The starting design is a 113-residue nanobody against a pentraxin family member from Colubroidea snakes. Its CDR1 and CDR2 meet acidic target loops, while CDR3 rests on a hydrophobic patch of the neighbouring strands. All structures and binding outcomes here are computed, not measured.

Target sequence: MKSFFSFLLLLSDLLGTLSQENLEGKAFVFPLASNMVFVKLMMDLQKPLTSFTVCERFQTEVVRPFVLFSYATKDDDNEFLLHTSKQNILSVFMKQGIINFDISKTPTSSSCKEHLCFTWESKTGLASLWWNGQPLPRKIIMKNLVVQGNASIVLGQEQDSFGGQFDASQCFVGEIEDVYFWNRVLQPDEICRVWHNRVVPHPLIDWRELYYETHGDVIVAPSNICACRSEKAWIPKQA

Starting binder: EVQLVESGGGVVQPGGSLRLSCVASRINFRTAKMAWYRQTPGNQRDWLATISPGGRTNYADSVKGRFTVSRDNAKNTVYLQMNSLRPEDTALYYCRDFHRDYWGQGTLVTVSS

Computed backbone of the complex, before any changes:
């Protein structure tokens, strides 16, 4: 039946595309501000978390607030959120808890991309942010919180309900790559390895074996180079 | 500039009720997660409640069952209905744009006989 086949194709396009692949050297491109443009990440974790690390690399020209990582559960659509609340402020939300990291004094990345890793552990509430390979002073958020599993994890949008209710005014526009999530606090040497695009074992979200759905106009494309090689980079023969 | 203006505070007897309002301007209110806090002379602002753009609410244990947060997106207004008021509810009450970190100036609630 021709119309039935066309209907199935339309449903596939509307529901997004589930994929599993190695995305090394590739990025998600979020080309425009829209509440229909996002990536859903699949993490097979039912058990609660008492610690975790999330890392990602991104490039954007957006100067308004935007979301970097949204982790919703049926308990709270704001179970964990990485968000830029103001210029040079990275805000971390965990349920009703809020902490802010001032990145204005961190060194500018030598590339066109920014990189972050955030770690948290329940017993102390200790939270660490590493920005472009450099740690900021640590903070305390939600001591003794247990972060629920069975999460809806979204890039590009902030969730105002479990898996939905997106807002284009806070959406991410630009490129995201190298997204990883561990159910443990990475040690400083491990964070440095991640920053250098080296392997750190046993992530639950693994850019090298990513399970994801793209929605709307998200494109998977080769990662940007940050600068052309200099045409005048001539090195004389050494005497 | 962003403004959050609280109103509806006043003096009320124990067991009474008050309804606080917070009118927002120069923010995209339809997409804002809004919160209520209160502060006593001990200098700590205590979180009371949040309401998401879609209407999902969360409450601190100290006010659950007595306070209700609601919103009217057409009026850019968030409300806090306070019932069964107690002397320990006496405080300066603030609304906040939860993610964007904008605060109002506060409205005073006094619960005394």
């Amino acid at each position: 039946m021709k119309s039935f086949f066309s209907f199935l194709l339309l449903l596939s396009d509307l529901l997004g595309t589930l994929s599993q692949e190695n995305l090394e050297g590739k990025a998600f491109v979020f080309p425009l501000a829209s509440n229909m443009v996002f990536v859903k990440l699949m993490m097979d974790l039912q058990k609660p978390l008492t610690s975790f690390t999330v890392c990602e690399r991104f490039q954007t020209e957006v100067v308004r607030p935007f979301v970097l990582f949204s982790y919703a559960t049926k308990d709270d659509d704001n179970e964990f959120l990485l968000h830029t609340s103001k210029q040079n402020i990275l805000s971390v939300f965990m349920k009703q808890g809020i902490i802010n990291f001032d990145i204005s004094k961190t060194p500018t990345s030598s590339s066109c991309k920014e990189h972050l890793c955030f770690t948290w552990e329940s017993k102390t509430g200790l939270a660490s942010l590493w920005w472009n390979g450099q740690p900021l002073p640590r903070k305390i958020i939600m001591k003794n919180l247990v972060v629920q599993g069975n999460a809806s994890i979204v890039l590009g949008q902030e969730q105002d309900s479990f898996g939905g209710q997106f807002d284009a005014s806070q959406c991410f526009v630009g490129e995201i790559e190298d997204v990883y999530f561990w159910n443990r606090v990475l040690q400083p040497d491990e964070i440095c390895r991640v920053w250098h695009n080296r392997v750190v074992p046993h992530p639950l979200i693994d850019w090298r074996e990513l399970y994801y759905e793209t929605h709307g106009d998200v494109i998977v494309a080769p990662s940007n180079i940050c600068a052309c090689r200099s045409e005048k980079a001539w090195i004389p023969k050494q005497a | 500039e962003v403004q959050l203006v609280e109103s509806g505070g006043g003096v009320v007897q124990p067991g009474g009720s008050l309804r606080l309002s917070c009118v927002a301007s120069r923010i995209n209110f339809r997409t804002a997660k809004m919160a209520w806090y209160r502060q006593t002379p001990g200098n700590q602002r205590d979180w009371l409640a949040t309401i998401s753009p879609g209407g999902r609410t969360n409450y601190a244990d100290s006010v659950k069952g007595r306070f209700t947060v609601s919103r009217d997106n057409a009026k850019n207004t968030v409300y806090l209905q306070m019932n069964s008021l107690r002397p320990e509810d006496t405080a300066l009450y603030y609304c906040r744009d939860f993610h964007r970190d904008y605060w109002g100036q506060g409205t005073l609630v006094t619960v005394s006989s």

Numbering is sequential along each chain, not by an antibody scheme. Binder Lys33 forms salt bridges with target Asp76 and Asp77, as binder Arg100 does with target Asp167. Binder Phe98 and His99 cover the patch of target Leu81, Phe93 and Ile98, and framework Trp47 leans on target Gln96. Every mutant alters the template, meaning the best binder so far.

Problem: Ser52 in CDR2 only grazes target Asp77 and Asp160. Is predicted binding worse or better with Ser52Asn?

Solution: Better, and this mutant becomes the template. Asn52 hydrogen-bonds to target Asp77 and the backbone of Asp160. Its longer amide side chain probably spans a gap that serine cannot.

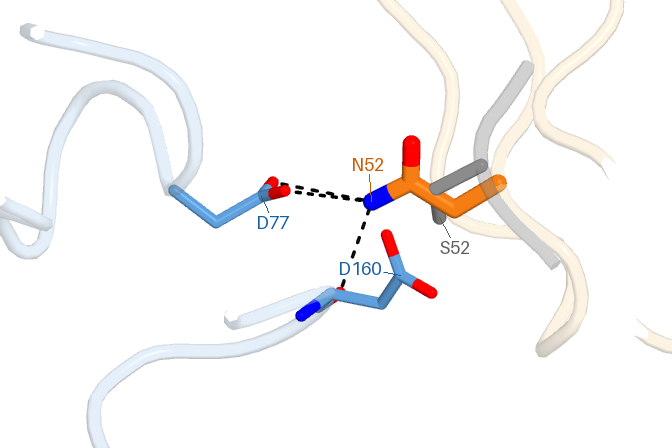
Ser52Asn beside target Asp77 and Asp160, with the old side chain gray, the new one orange and target residues blue. Here and below, any dashes link polar atoms that lie close in one sampled model; some don't hold up in repeat predictions, and the text doesn't count them.

Problem: Asn52 holds those two bonds, Arg56 in CDR2 hydrogen-bonds to the target backbone at Lys74 and Asp75, and Arg96 in CDR3 brushes target Ile98. Would Asn52Arg, Arg56Tyr and Arg96Phe together hurt the binder's grip?

Solution: Yes, they are predicted to weaken binding greatly. No reliable pose emerges, so there are no new contacts to interpret, and this mutant alone cannot apportion blame.

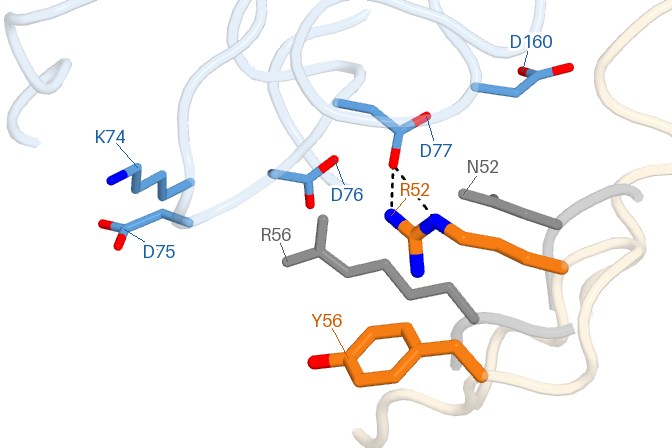
Asn52Arg and Arg56Tyr with target Lys74 to Asp77 and Asp160.

Problem: Pro53 in CDR2 rests against target Asp160. What is the binding consequence of Pro53Ala?

Solution: Predicted binding is essentially unaltered, and the template stays. Ala53 hardly reaches target Asp160. Binder Lys33 regains a bridge to target Asp76 and binder His99 gains a hydrogen bond to target Glu158, while binder Arg100 loses one to target Ser169. These shifts may cancel out.

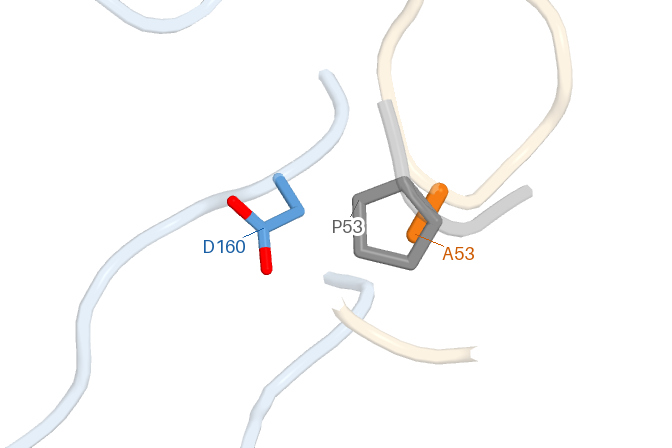
Pro53Ala next to target Asp160.

Problem: Arg56 bonds to the target backbone. In CDR3, His99 hydrogen-bonds to target Asn78 and, through backbone, Ser85, and lies against Leu81, Phe93 and Glu158. Binder Asp101 pairs with target Lys86. Would the binder bind better or worse after Arg56Thr, His99Ala and Asp101Ser?

Solution: Far worse, by prediction, with no dependable placement on the target. All three side chains shrink, which plausibly removes too many supports at once.

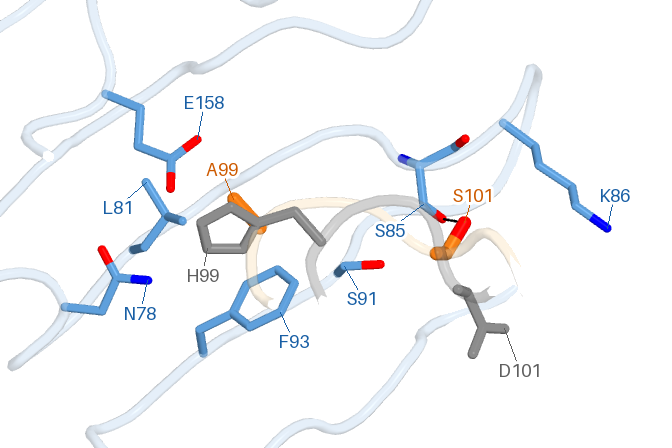
His99Ala and Asp101Ser among target residues including Asn78, Leu81, Lys86 and Phe93.

Problem: Thr31 in CDR1 touches and hydrogen-bonds to target Asp167. Binder Phe98 lies on target Phe93, Gln96 and Ile98, sharing the patch with binder His99. Would Thr31Val, Phe98Trp and His99Trp likely compromise the hold?

Solution: Yes, the modelled hold suffers severely, and the pose becomes uncertain. Two adjacent tryptophans may overcrowd the patch, and valine lacks threonine's hydroxyl, but these effects cannot be separated.

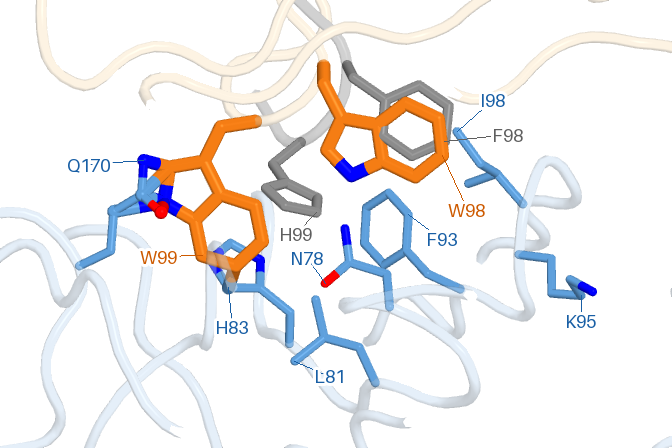
Phe98Trp and His99Trp near target Leu81, His83, Phe93 and Ile98.

Problem: Arg56 still holds the target backbone, His99 the patch and Asp101 target Lys86. Is predicted binding worse or better with Arg56Val, His99Lys and Asp101Pro?

Solution: Much worse, and no trustworthy complex forms. Possible causes include lost side-chain bonds at 56, a charge against the hydrophobic patch and a proline constraining CDR3.

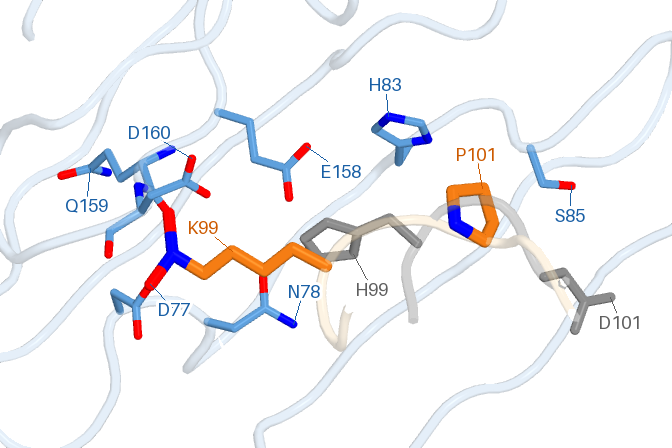
His99Lys and Asp101Pro with target Asp77, Asn78, Ser85, Glu158 and Asp160.

Problem: His99 combines packing on the patch with a hydrogen bond to target Asn78. Would His99Val alone hurt the binder's grip?

Solution: No, binding is expected to hold about steady, and the template keeps histidine. Val99 nestles against target Leu81, His83, Phe93 and Glu158. Elsewhere the binder gains contacts with target Asp76 and Gln170 but loses hydrogen bonds to Asp160 and Ser169. Filling this space may matter more than histidine's particular bonds.

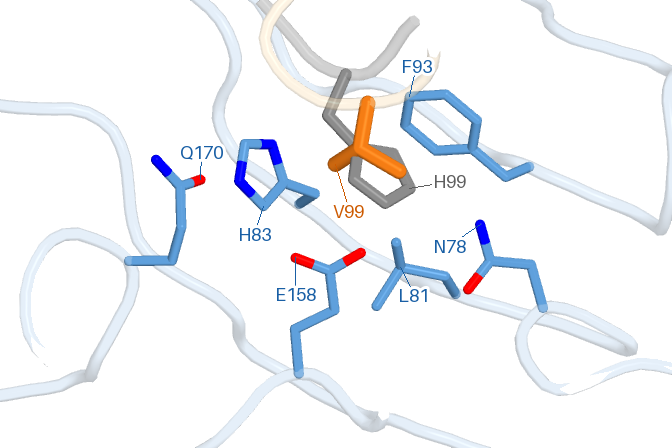
His99Val amid target Asn78, Leu81, His83, Phe93 and Glu158.

Problem: Lys33 in CDR1 forms a salt bridge with target Asp77. What does Lys33Phe mean for binding?

Solution: Sharply reduced binding is predicted, without a credible pose. The lysine's charge appears to anchor the binder among the target's carboxylates, where a nonpolar ring offers them no partner.

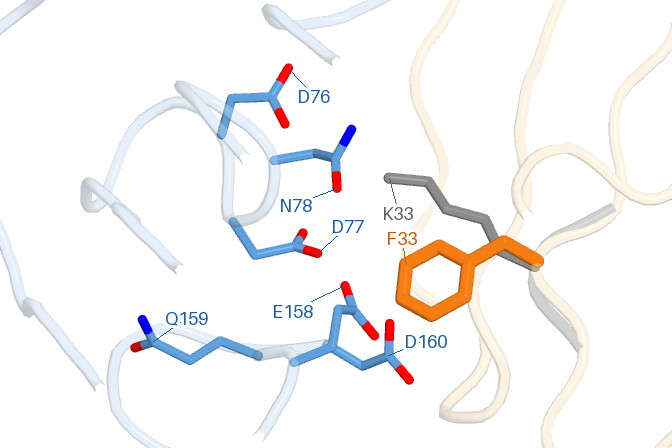
Lys33Phe, overlaid on the template's pose, near target Asp76, Asp77, Glu158 and Asp160.

Problem: Asn52 links target Asp77 and the backbone of Asp160. Would the binder bind better or worse after Asn52Arg alone?

Solution: Far worse, the prediction suggests, and the binder finds no settled position. Although the surroundings are acidic, arginine is probably too long for the gap. This replacement could by itself account for the earlier triple mutant containing it.

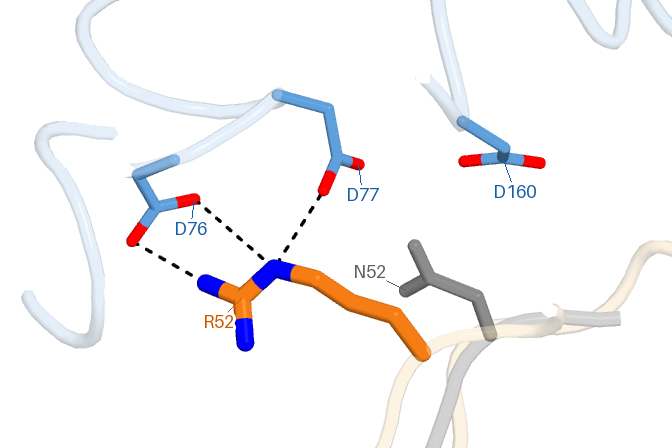
Asn52Arg beside target Asp76, Asp77 and Asp160.

Problem: Asn28 in CDR1 has no persistent contact with the target. Would Asn28His likely compromise the hold?

Solution: Unlikely; the computed hold stays about the same, and the template is retained. His28 finds no lasting partner either, consistent with a position at the rim.

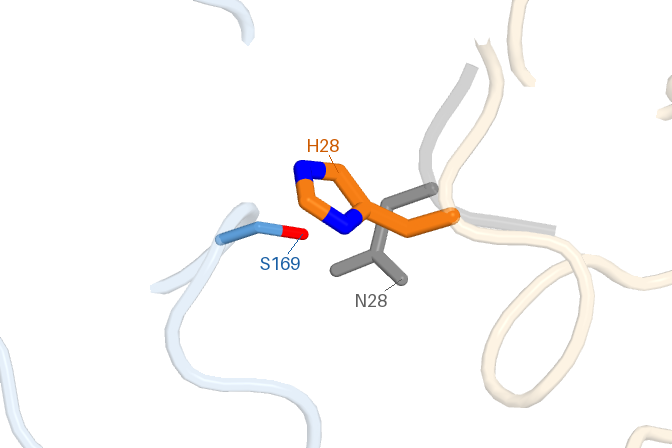
Asn28His with target Ser169.

Problem: Asn52 links two target loops, Phe98 covers target Phe93, Gln96 and Ile98, and Arg100 in CDR3 bonds to target Asp167 and Ser169. Is predicted binding worse or better with Asn52Leu, Phe98Trp and Arg100Val?

Solution: Far worse, leaving the pose unresolved. Leucine and valine cannot make the former polar bonds, and tryptophan may be too bulky, though none is tested alone.

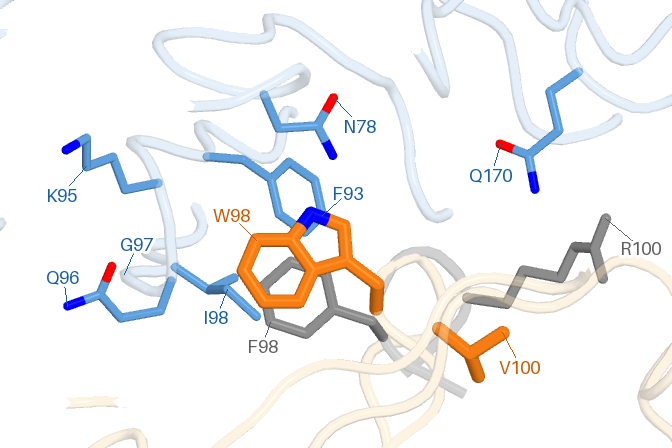
Phe98Trp and Arg100Val near target Phe93, Gln96, Ile98 and Gln170.

Problem: Pro53 rests on target Asp160, Arg56 bonds to the target backbone at Lys74 and Asp75, and Arg100 engages target Asp167 and Ser169. Would Pro53Ala, Arg56Gln and Arg100Lys hurt the binder's grip?

Solution: No, they greatly improve the predicted grip, and all three enter the template. Ala53 makes a backbone-to-backbone hydrogen bond with target Asp160 and fits against it and Gln165. Gln56 preserves arginine's backbone bonds, while Lys100 trades the former polar contacts for packing on target Gln170.

Elsewhere the binder gains a bridge to target Asp76 and packing on Asp77 and Asn78, but loses Thr31's packing on target Asp167 and Asn52's bond to target Asp160. Alanine's backbone NH, which proline lacks, may help the loop settle. Yet Pro53Ala alone changes little, so the credit belongs to the combination.

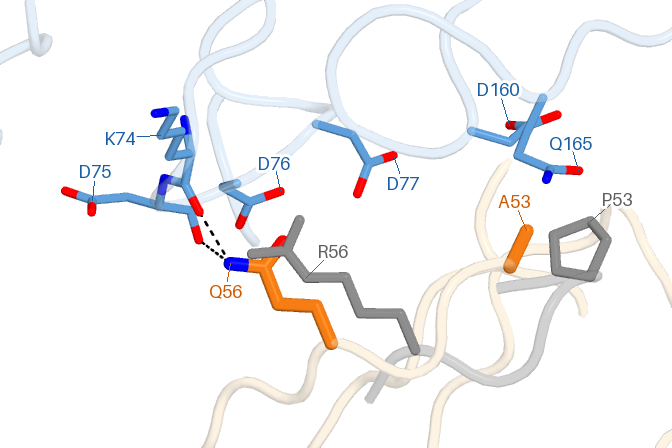
Arg56Gln and Pro53Ala with target Lys74, Asp75, Asp160 and Gln165.

Problem: Asn28 now skims target Asp167, Asn52 touches and hydrogen-bonds to target Asp77, and Arg96 brushes target Ile98. What is the binding consequence of Asn28Ser, Asn52Asp and Arg96Ser?

Solution: Greatly reduced predicted binding, with no convincing pose. Repulsion between binder Asp52 and target Asp77 and Asp160 is a likely cause, although the other replacements may contribute.

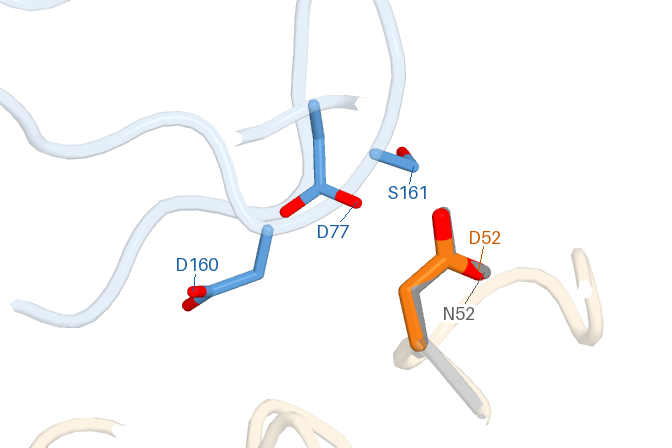
Asn52Asp, overlaid on the template's pose, beside target Asp77, Asp160 and Ser161.

Problem: In this template, Asp101 no longer keeps a steady target contact. Would the binder bind better or worse after Asp101Gly?

Solution: Neither; predicted binding is similar, so the template stands. Gly101 is also unengaged. Binder Lys100 gains a salt bridge with target Asp167, apparently without net benefit.

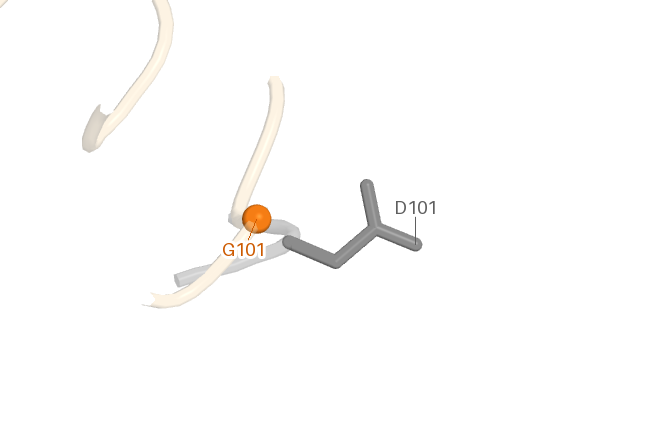
Asp101Gly, with no target residue near enough to draw.

Problem: Thr31 now only lightly meets target Asp160, Gln165, Phe166 and Asp167. Gly54 in CDR2 grazes target Asp160 and Ser161, and binder Asp101 remains free. Would Thr31His, Gly54Thr and Asp101Gly likely compromise the hold?

Solution: Unlikely; the hold is predicted to tighten, and this mutant becomes the template. His31 hydrogen-bonds to target Asp160 and presses against Gln165 and Asp167. Binder Thr54 sits against target Ser161 and Gln165. Since Gly101 has no steady contact and is neutral alone, the gain probably comes from fuller side chains at 31, 54 or both.

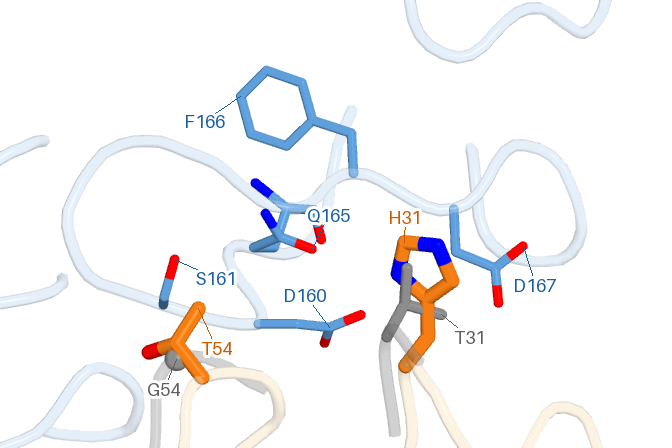
Thr31His and Gly54Thr with target Asp160, Ser161, Gln165, Phe166 and Asp167.

Problem: His31 bonds to target Asp160, Gln56 to the target backbone, and His99 to target Asn78 and Glu158 while covering the patch. Is predicted binding worse or better with His31Thr, Gln56Arg and His99Lys?

Solution: Far worse, despite many new contacts. Lys99 keeps the packing, forms salt bridges with target Asp77, Glu158 and Asp160, and hydrogen-bonds to Asn78 and the Gln159 backbone. Binder Arg56 retains the backbone bonds and leans on target Asp75, and binder Lys100 pairs with target Asp167.

However, Thr31 makes only glancing contact, and binder Asn28, Thr54 and Asn58 lose their contacts with target Asp167, Ser161 and Asp75, respectively. The contacts do not fully explain so large a drop. Stripping water from a buried lysine may cost more than its salt bridges repay.

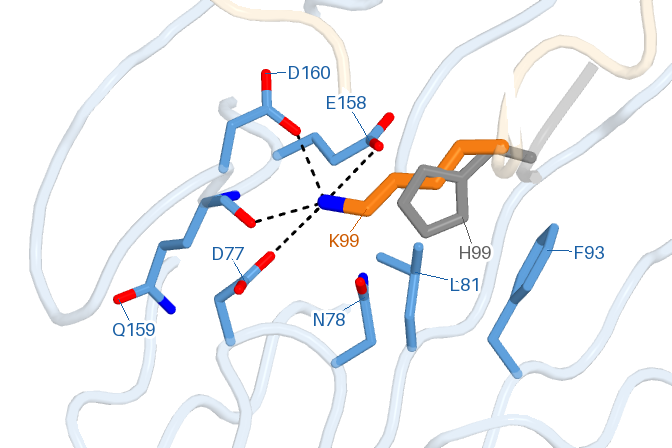
His99Lys among target Asp77, Asn78, Leu81, Phe93, Glu158 and Asp160.

The best design carries Thr31His, Ser52Asn, Pro53Ala, Gly54Thr, Arg56Gln, Arg100Lys and Asp101Gly. It is predicted to bind far better than the start, with a confidently modelled interface.

Final binder: EVQLVESGGGVVQPGGSLRLSCVASRINFRHAKMAWYRQTPGNQRDWLATINATGQTNYADSVKGRFTVSRDNAKNTVYLQMNSLRPEDTALYYCRDFHKGYWGQGTLVTVSS

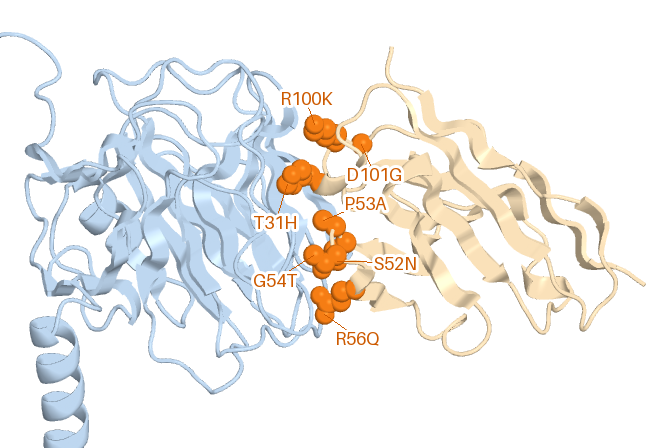
The final complex, with the target pale blue, the binder pale orange and side chains that differ from the start as orange spheres.

Against this target, the predictions favor well-sized polar groups on the acidic loops. The binder needs positive Lys33 for target Asp76 and Asp77, and a compact, neutral amide at 52 for target Asp77. Ala53, Gln56 and Lys100 are favored as a set, with the first two bonding to target backbone. His31 and Thr54 together fill out the contact with the target loop from Asp160 to Asp167. On the hydrophobic patch, the favored pairing is Phe98 with a medium-sized residue at 99, either histidine or valine. Positions 28 and 101 look more tolerant.

The predictions most clearly disfavor phenylalanine at 33 and arginine at 52. On the weaker evidence of combined replacements, they also discourage aspartate or leucine at 52, tryptophan at 98, and alanine, tryptophan or lysine at 99. Even on this acidic surface, they favor a close fit over extra positive charge.